The target was a bacterial cyclic-phosphate processing Receiver domain-containing protein.

Target sequence: MKIFLDDERVPPKDWTLVRWPNEAIELLKTEKVSIISLDHDLGNDEKGTGYDVILWIEEAVATTNYDPPQILVHSANTSARQKMQAGILNINRLLKLRA

Starting nanobody, numbered sequentially along the chain: QVQLVESGGGLVQAGGSLRLSCAVSGRTISDSIMGWFRQAPGKEREFVAGIIVIIDDTYVADSAKGRFTISRDNAKNSVYLQMDSLKPEDTALYYCAANFLLLGGPDLPEEEYDYWGQGTQVTVSS

The two are predicted to dock like this:
């Protein structure tokens, strides 16, 4: 399953569109997601941003044997993208330590 | 085995255009993050442009914004850098790089790319 978290864009062909971080996280818990692409700004920060998904994945990898999907960032917000990129690199580092 | 081969470099007058190509063999680019970097003599290698191929998401460095465009052709397993309004400051050896881990955005740090081409020289005369 391929997931596209966005509030405005049309997802790529055969990707599942999700609107909010909690929806993405529920699908991630199924461990059937192969790749996820995250926008940061979803139009209502009180309902979360794409960064919340990265934080959830990081926690799952750090505290369990969770096997995360491939993680992409498609945000136009440069500072958010850099923050999310740092989180993704940390997830990858944690995975290398388990191997 | 994965190989990246750049082409399309050369000598061009300021204000001119060039199109660089990066042909990839050994692995499909459809599941990659591809980047263009450049290195001028005596300077550190710097990011120019990148693309997450599978979602066609691109980023161009501020120094090249509005002048350079990155694109891909999945059928030719290639990425391109269209360079317009060239300046003498764009003179450098241009490298194509690939990441097949699909982790991050189109502007990955240099150390996150595992495969590199040998580079193609671009020289912009005044």
């Amino acid at each position: 399953m391929k997931i596209f978290l966005d509030d405005e864009r049309v997802p790529p062909k055969d990707w599942t569109l999700v609107r909010w971080p909690n929806e993405a996280i529920e699908l991630l818990k199924t461990e059937k997601v192969s790749i996820i692409s995250l926008d940061h700004d979803l139009g209502n920060d009180e309902k979360g941003t794409g960064y919340d998904v990265i934080l959830w994945i990081e926690e799952a990898v750090a505290t369990t044997n969770y096997d995360p999907p491939q993680i992409l960032v498609h945000s136009a917000n440069t500072s958010a993208r850099q923050k999310m990129q740092a989180g993704i690199l940390n997830i990858n580092r944690l995975l290398k330590l388990r191997a | 085995q994965v190989q990246l081969v750049e082409s399309g470099g050369g000598l061009v007058q300021a204000g001119g255009s060039l199109r660089l190509s990066c042909a990839v063999s050994g692995r499909t680019i459809s599941d990659s993050i591809m980047g263009w970097f450049r290195q001028a003599p005596g300077k550190e290698r710097e990011f120019v442009a990148g693309i997450i191929v599978i979602i066609d998401d691109t980023y161009v460095a501020d120094s090249a914004k509005g002048r350079f465009t990155i694109s891909r052709d999945n059928a030719k397993n290639s990425v391109y850098l269209q360079m317009d309004s060239l300046k003498p400051e764009d003179t450098a050896l241009y490298y194509c790089a690939a990441n097949f881990l699909l982790l991050g955005g189109p502007d990955l740090p240099e150390e996150e790319y595992d495969y590199w081409g040998q580079g193609t020289q671009v020289t912009v005369s005044s």

All structures and binding effects described here were predicted by computation, and none was measured.

The first variant, I33L/Y59F/G104S, was predicted to bind far worse than the starting nanobody. In the starting binder, Ile33 in CDR1 grazed target Leu72, Tyr59 in CDR2 lay against target Arg81, and Gly104 in CDR3 made backbone hydrogen bonds to the backbone of target strand residues Ile71 and Val73. The variant could not be placed reliably on the target, and no single mutation could be blamed.

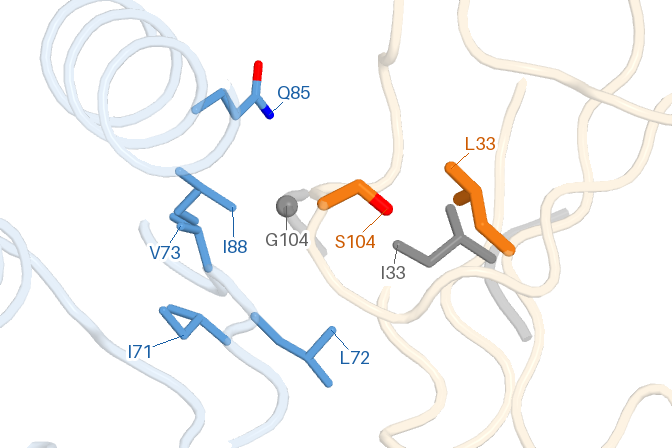
G104S and I33L near target Ile71, Leu72 and Val73, with old side chains in gray, new ones in orange and target residues in blue. The close-ups each come from a single predicted structure, whose polar contacts are dashed; the text counts only contacts that most of the models share.

G104K alone had a large negative predicted effect. The glycine's pairing with target Ile71 and Val73 gave way to an uncertain binding mode. Such pairing brings two main chains close together, so there was probably no room for a lysine side chain.

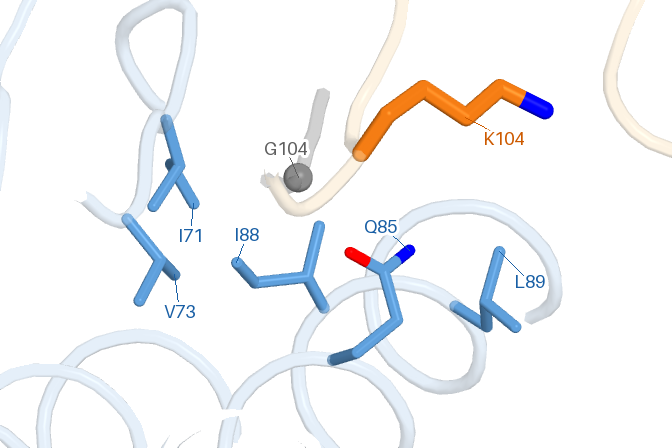
G104K laid onto the earlier design's pose, beside target Ile71, Val73, Gln85 and Ile88.

I55F, in CDR2, ranked far lower than the incumbent, still the starting design. Binder Ile55 had nestled against target loop residues Pro12, Trp15 and His74, whereas the phenylalanine variant found no dependable orientation. A rigid aromatic ring may have been too bulky for this patch.

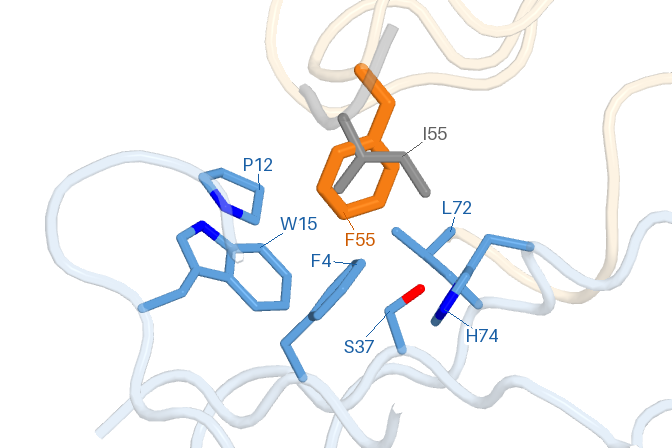
I55F among target Pro12, Trp15, Leu72 and His74.

The CDR3 variant L102I/L108S/P109T was expected to be a much weaker binder. Binder Leu102 had packed against target Ile35, Gln70 and Leu72 and paired with the backbone of Ile71. Binder Leu108 and Pro109 had only brushed the target helix around Gln85. With no trustworthy model of the new complex, a poor fit at position 102 could not be told apart from a change in loop shape.

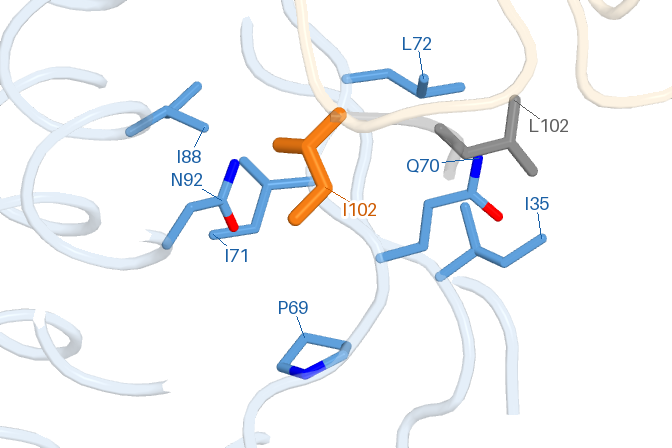
L102I beside target Ile35, Gln70, Ile71 and Leu72.

I54W/G104K/G105R was predicted to impair binding severely. Binder Ile54 had rested on target Trp15, and the backbone of binder Gly105 had hydrogen-bonded to target Gln85. No convincing complex emerged. Since G104K had done the same by itself, the result said little about the other two mutations.

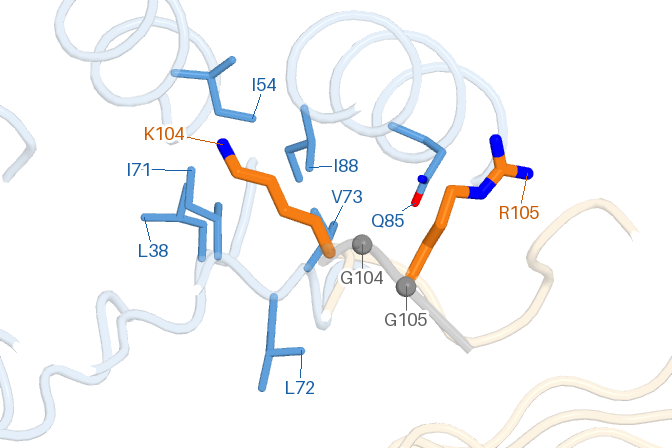
G104K and G105R laid onto the earlier design's pose, near target Ile71, Val73, Gln85 and Ile88.

I33Y/L103F/E112D was predicted to bind much worse. In CDR3, Leu103 had sat between target Gln70, Ile88 and Asn92, and Glu112 had leaned on target Leu89. The variant's position on the target was unresolved. Crowding by either new aromatic ring was plausible, but neither was tested separately.

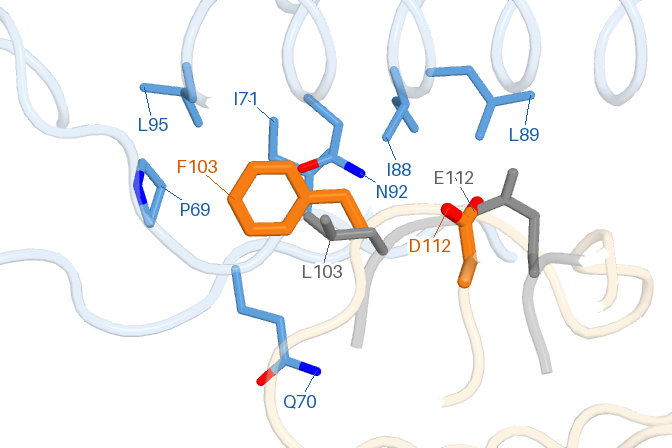
L103F and E112D with target Gln70, Ile88, Leu89 and Asn92.

L101K/L103I/P106A, all in CDR3, ranked higher and became the incumbent. Binder Lys101 kept the leucine's hydrogen bond to target Gln70, which came from the backbone and so needed no particular side chain. Binder Ile103 packed on target Asn92 but loosened its hold on Gln70 and Ile88, while binder Ala106, like the proline, skimmed target Val73 and Arg81. Elsewhere, binder Tyr59 gained a hydrogen bond to target Thr78, binder Pro109 settled against target Gln85, and binder Leu102 stopped packing on target Gln70. The loop may have seated better as a whole, but the credit could not be divided among the mutations.

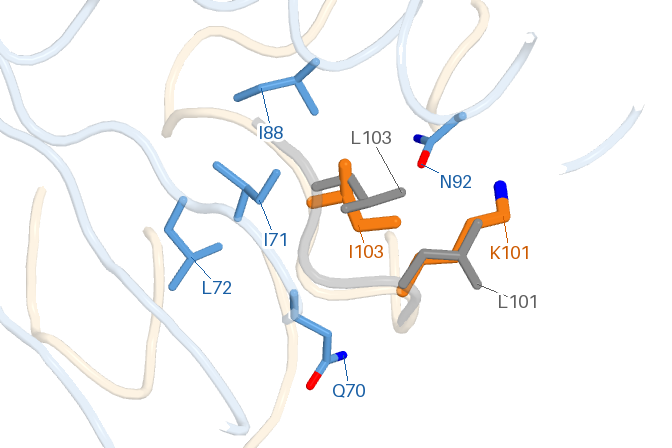
L103I and L101K near target Gln70, Ile88 and Asn92.

Adding L102N was predicted to improve binding, and this variant took over as the incumbent. Binder Leu102 had packed on target Ile35 and Leu72, whereas the asparagine made a backbone hydrogen bond to target Gln70. Binder Glu112 also lost contact with target Leu89. The contacts did not readily explain the gain, though they suggested that hydrophobic packing at position 102 was dispensable.

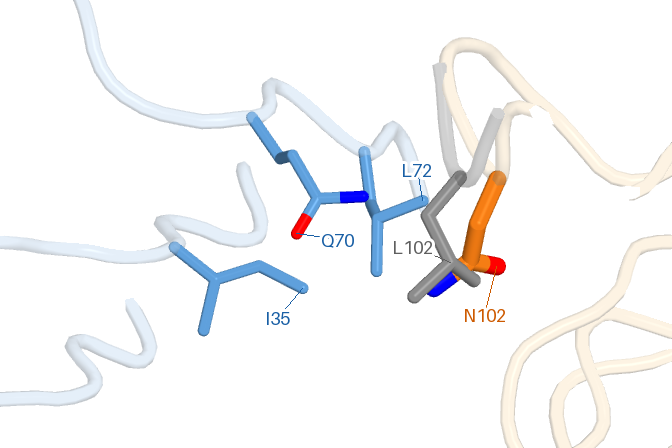
L102N beside target Ile35, Gln70 and Leu72.

The predicted effect of A106Q was negative. Binder Ala106 had lightly touched target Val73 and Arg81, and glutamine added only a glancing contact with target His74, while binder Glu112 returned to target Leu89. The longer polar side chain found no steady hydrogen bond, so it may have cost flexibility and solvation for little return.

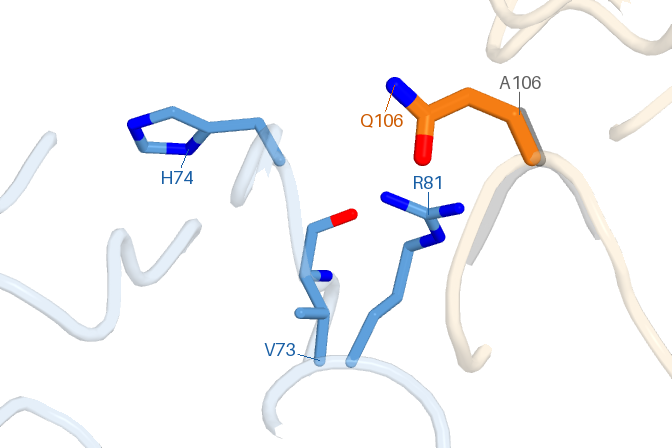
A106Q near target Val73, His74 and Arg81.

I55M was expected to be a weaker binder than the incumbent. Methionine kept the isoleucine's contacts with target Pro12, Trp15 and His74 and also reached Phe4, Ser37 and Leu72, and binder Glu112 regained target Leu89. However, the salt bridge between binder Asp57 and target Arg9 disappeared. The longer side chain may have shifted CDR2, giving up a charge pair worth more than the added packing.

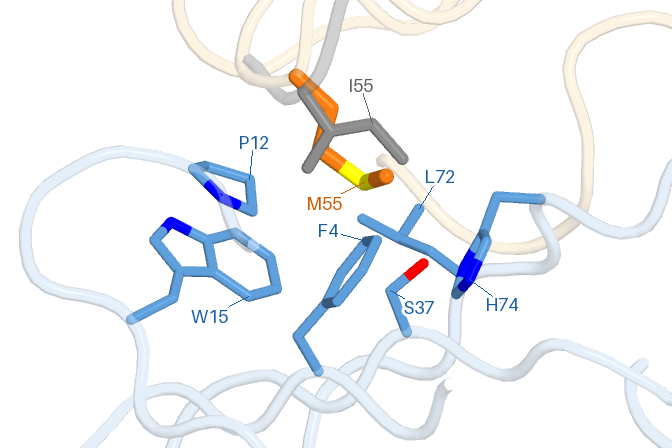
I55M among target Phe4, Pro12, Trp15, Ser37, Leu72 and His74.

I55T ranked lower than the incumbent. Threonine still met target Pro12 and Trp15 but no longer packed on His74. It is branched like isoleucine, but shorter and more polar, so it probably covered this largely nonpolar patch less well. Taken with phenylalanine and methionine, this suggested that the site was selective for both size and shape.

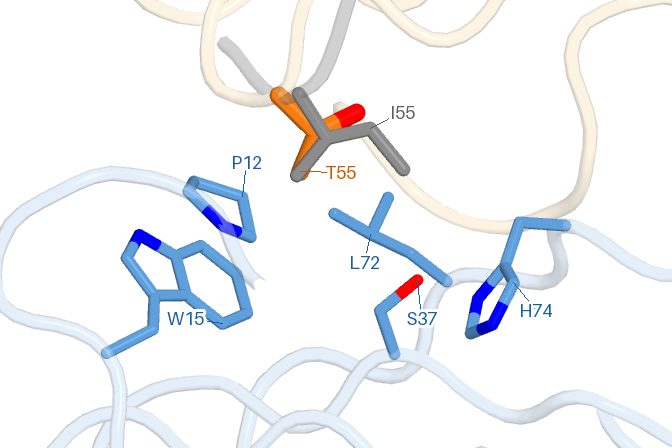
I55T with target Pro12, Trp15 and His74.

I103T was predicted to bind better and was carried forward as the new incumbent. In the L102N background, binder Ile103 had only grazed target Gln70, Ile71, Leu72, Ile88 and Asn92. Threonine packed steadily against target Gln70. A small, uncharged polar side chain may have suited this spot, where the target's amide groups lie beside hydrophobic residues.

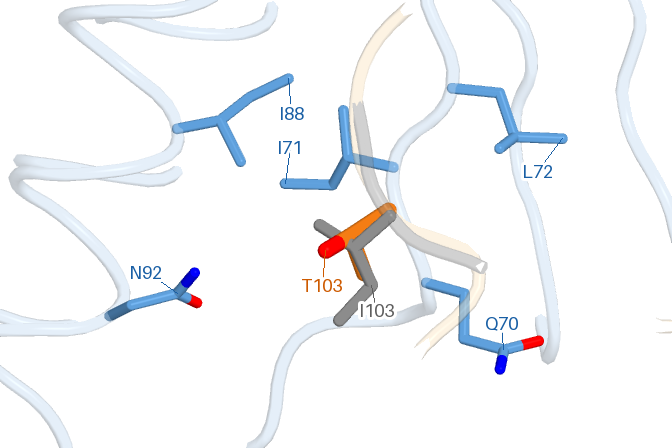
I103T between target Gln70, Ile71, Ile88 and Asn92.

I52N/N99P/T103L ranked about level with the incumbent and was not adopted. In CDR2, Asn52 kept only a trace of the isoleucine's packing on target Leu72, and neither residue at CDR3 position 99 held a steady target contact. Binder Leu103 retained target Gln70 and added packing on Asn92 and a backbone hydrogen bond to Gln85. Binder Ile54 and Ile55 picked up target Leu72 and Ser37, respectively, and binder Lys101 traded its backbone bond to target Gln70 for a hydrogen bond to Asn92. Gains and losses may have cancelled.

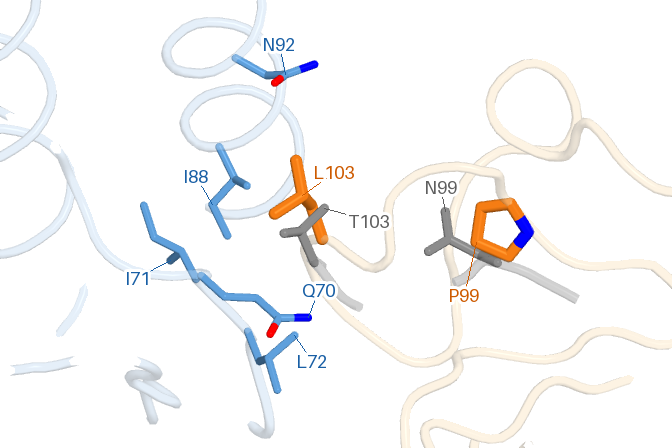
T103L and N99P, shown with target Gln70, Ile88 and Asn92.

G105R left predicted binding essentially unchanged, so the incumbent stayed. Arginine preserved the glycine's backbone hydrogen bond to target Gln85 and added packing on Arg81 and Gln85, while binder Pro109 lost its own contact with target Gln85. Unlike its neighbor at 104, this position evidently had room for a long side chain, though with no net benefit.

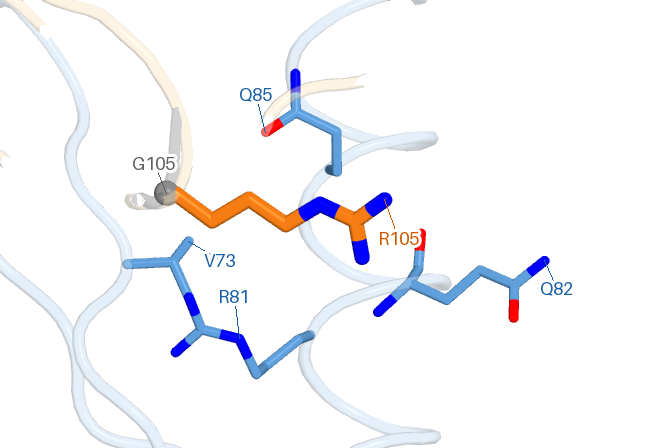
G105R beside target Arg81 and Gln85.

G104F was predicted to impair binding greatly. The incumbent's Gly104 still paired with the backbone of target Ile71 and Val73, and with phenylalanine there the binder had no credible placement. An aromatic ring fared no better than lysine, pointing to a lack of space more than to charge.

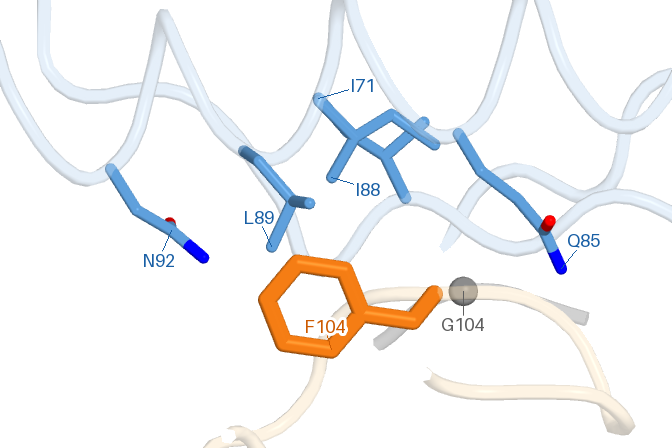
G104F near target Ile71, Gln85 and Ile88.

T103L on its own had a negative predicted effect. Where binder Thr103 had packed on target Gln70, leucine also reached Ile71 and Ile88, and binder Asn102 gained packing on target Gln70 and Leu72. These added contacts did not explain the decline, although the result agreed with a preference for a small residue here. It also suggested that I52N, N99P or both had offset the leucine in the earlier combination.

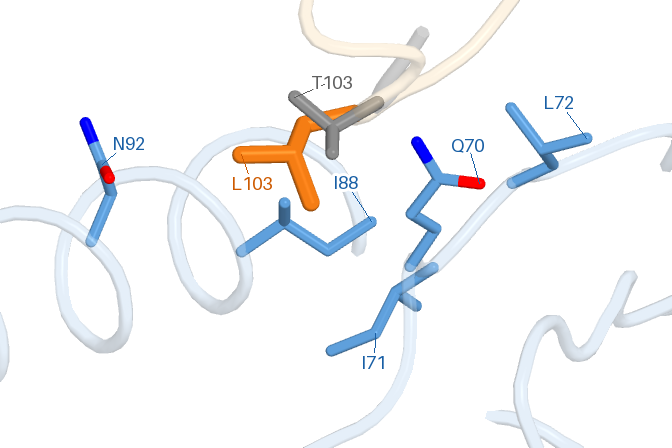
T103L among target Gln70, Ile71 and Ile88.

T103D was predicted to bind worse than the incumbent. In place of threonine's packing on target Gln70, aspartate hydrogen-bonded to target Asn92 and the backbone of Ile71, and lay against Ile88. Binder Asn102 gained packing and a backbone hydrogen bond with target Gln70. Partly burying a negative charge beside a hydrophobic residue may have cost more than the new bonds repaid.

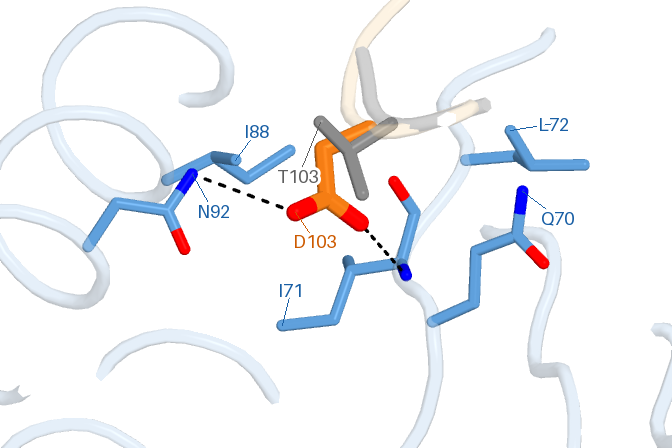
T103D with target Gln70, Ile71, Ile88 and Asn92.

G104I was expected to be a far weaker binder. The glycine's backbone pairing with target Ile71 and Val73 was again replaced by an ill-defined complex. Every variant with a side chain at position 104 had behaved this way, consistent with a need for glycine's small size or backbone freedom.

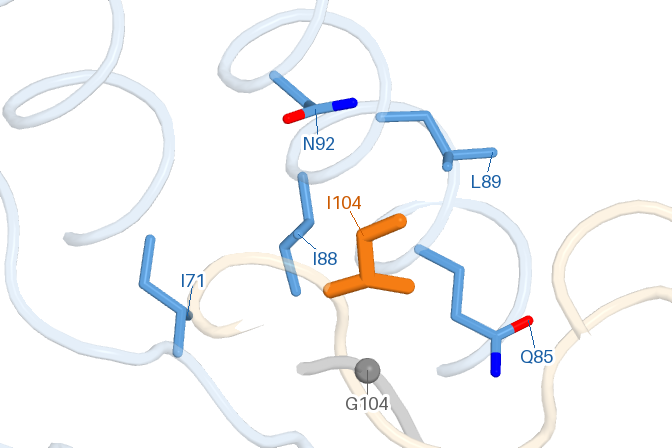
G104I near target Ile71, Gln85 and Ile88.

The best design overall was the incumbent produced by I103T, which differed from the start by L101K/L102N/L103T/P106A. It ranked far higher than the starting nanobody, and its interface was predicted with confidence.

Final sequence: QVQLVESGGGLVQAGGSLRLSCAVSGRTISDSIMGWFRQAPGKEREFVAGIIVIIDDTYVADSAKGRFTISRDNAKNSVYLQMDSLKPEDTALYYCAANFKNTGGADLPEEEYDYWGQGTQVTVSS

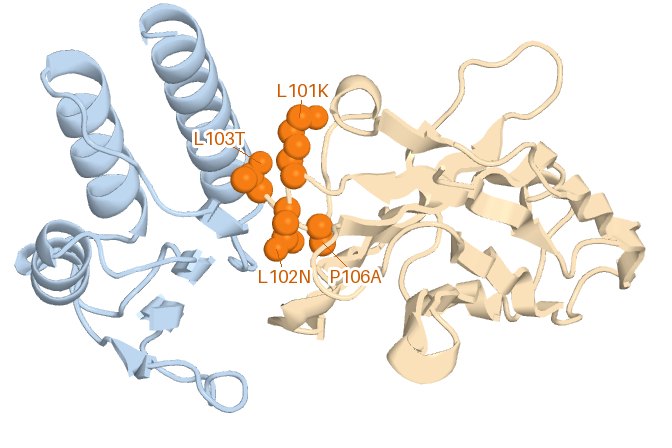
The whole final complex, with the target in pale blue, the binder in pale orange and the side chains that differ from the start as orange spheres.

The predictions favored a binder whose CDR3 backbone lay closely along the target strand, with binder Gly104 bonded to target Ile71 and Val73. On either side, the backbones of binder residues 101 and 105 bonded to target Gln70 and Gln85, and both positions tolerated a long basic side chain. Asparagine was preferred to leucine at binder position 102, although it held no steady contact in the final model. Small, uncharged threonine was favored at 103, and alanine over glutamine at 106. Along the target helix, binder Asp107 formed a salt bridge with Arg81, while binder Tyr59, Pro109 and Glu112 packed on target Arg81, Gln85 and Leu89, respectively.

In CDR2, the predictions favored isoleucine at 55 against target Pro12 and Trp15. It was flanked by binder Ile52 on target Leu72, binder Ile54 on target Trp15, and binder Asp57, which packed on target His74 and formed a salt bridge with Arg9. The predictions argued against replacing Gly104, against phenylalanine, methionine or threonine at 55, and against larger aliphatic residues or aspartate at 103. Extra contacts alone were a poor guide, since several variants that touched more of the target were predicted to bind worse.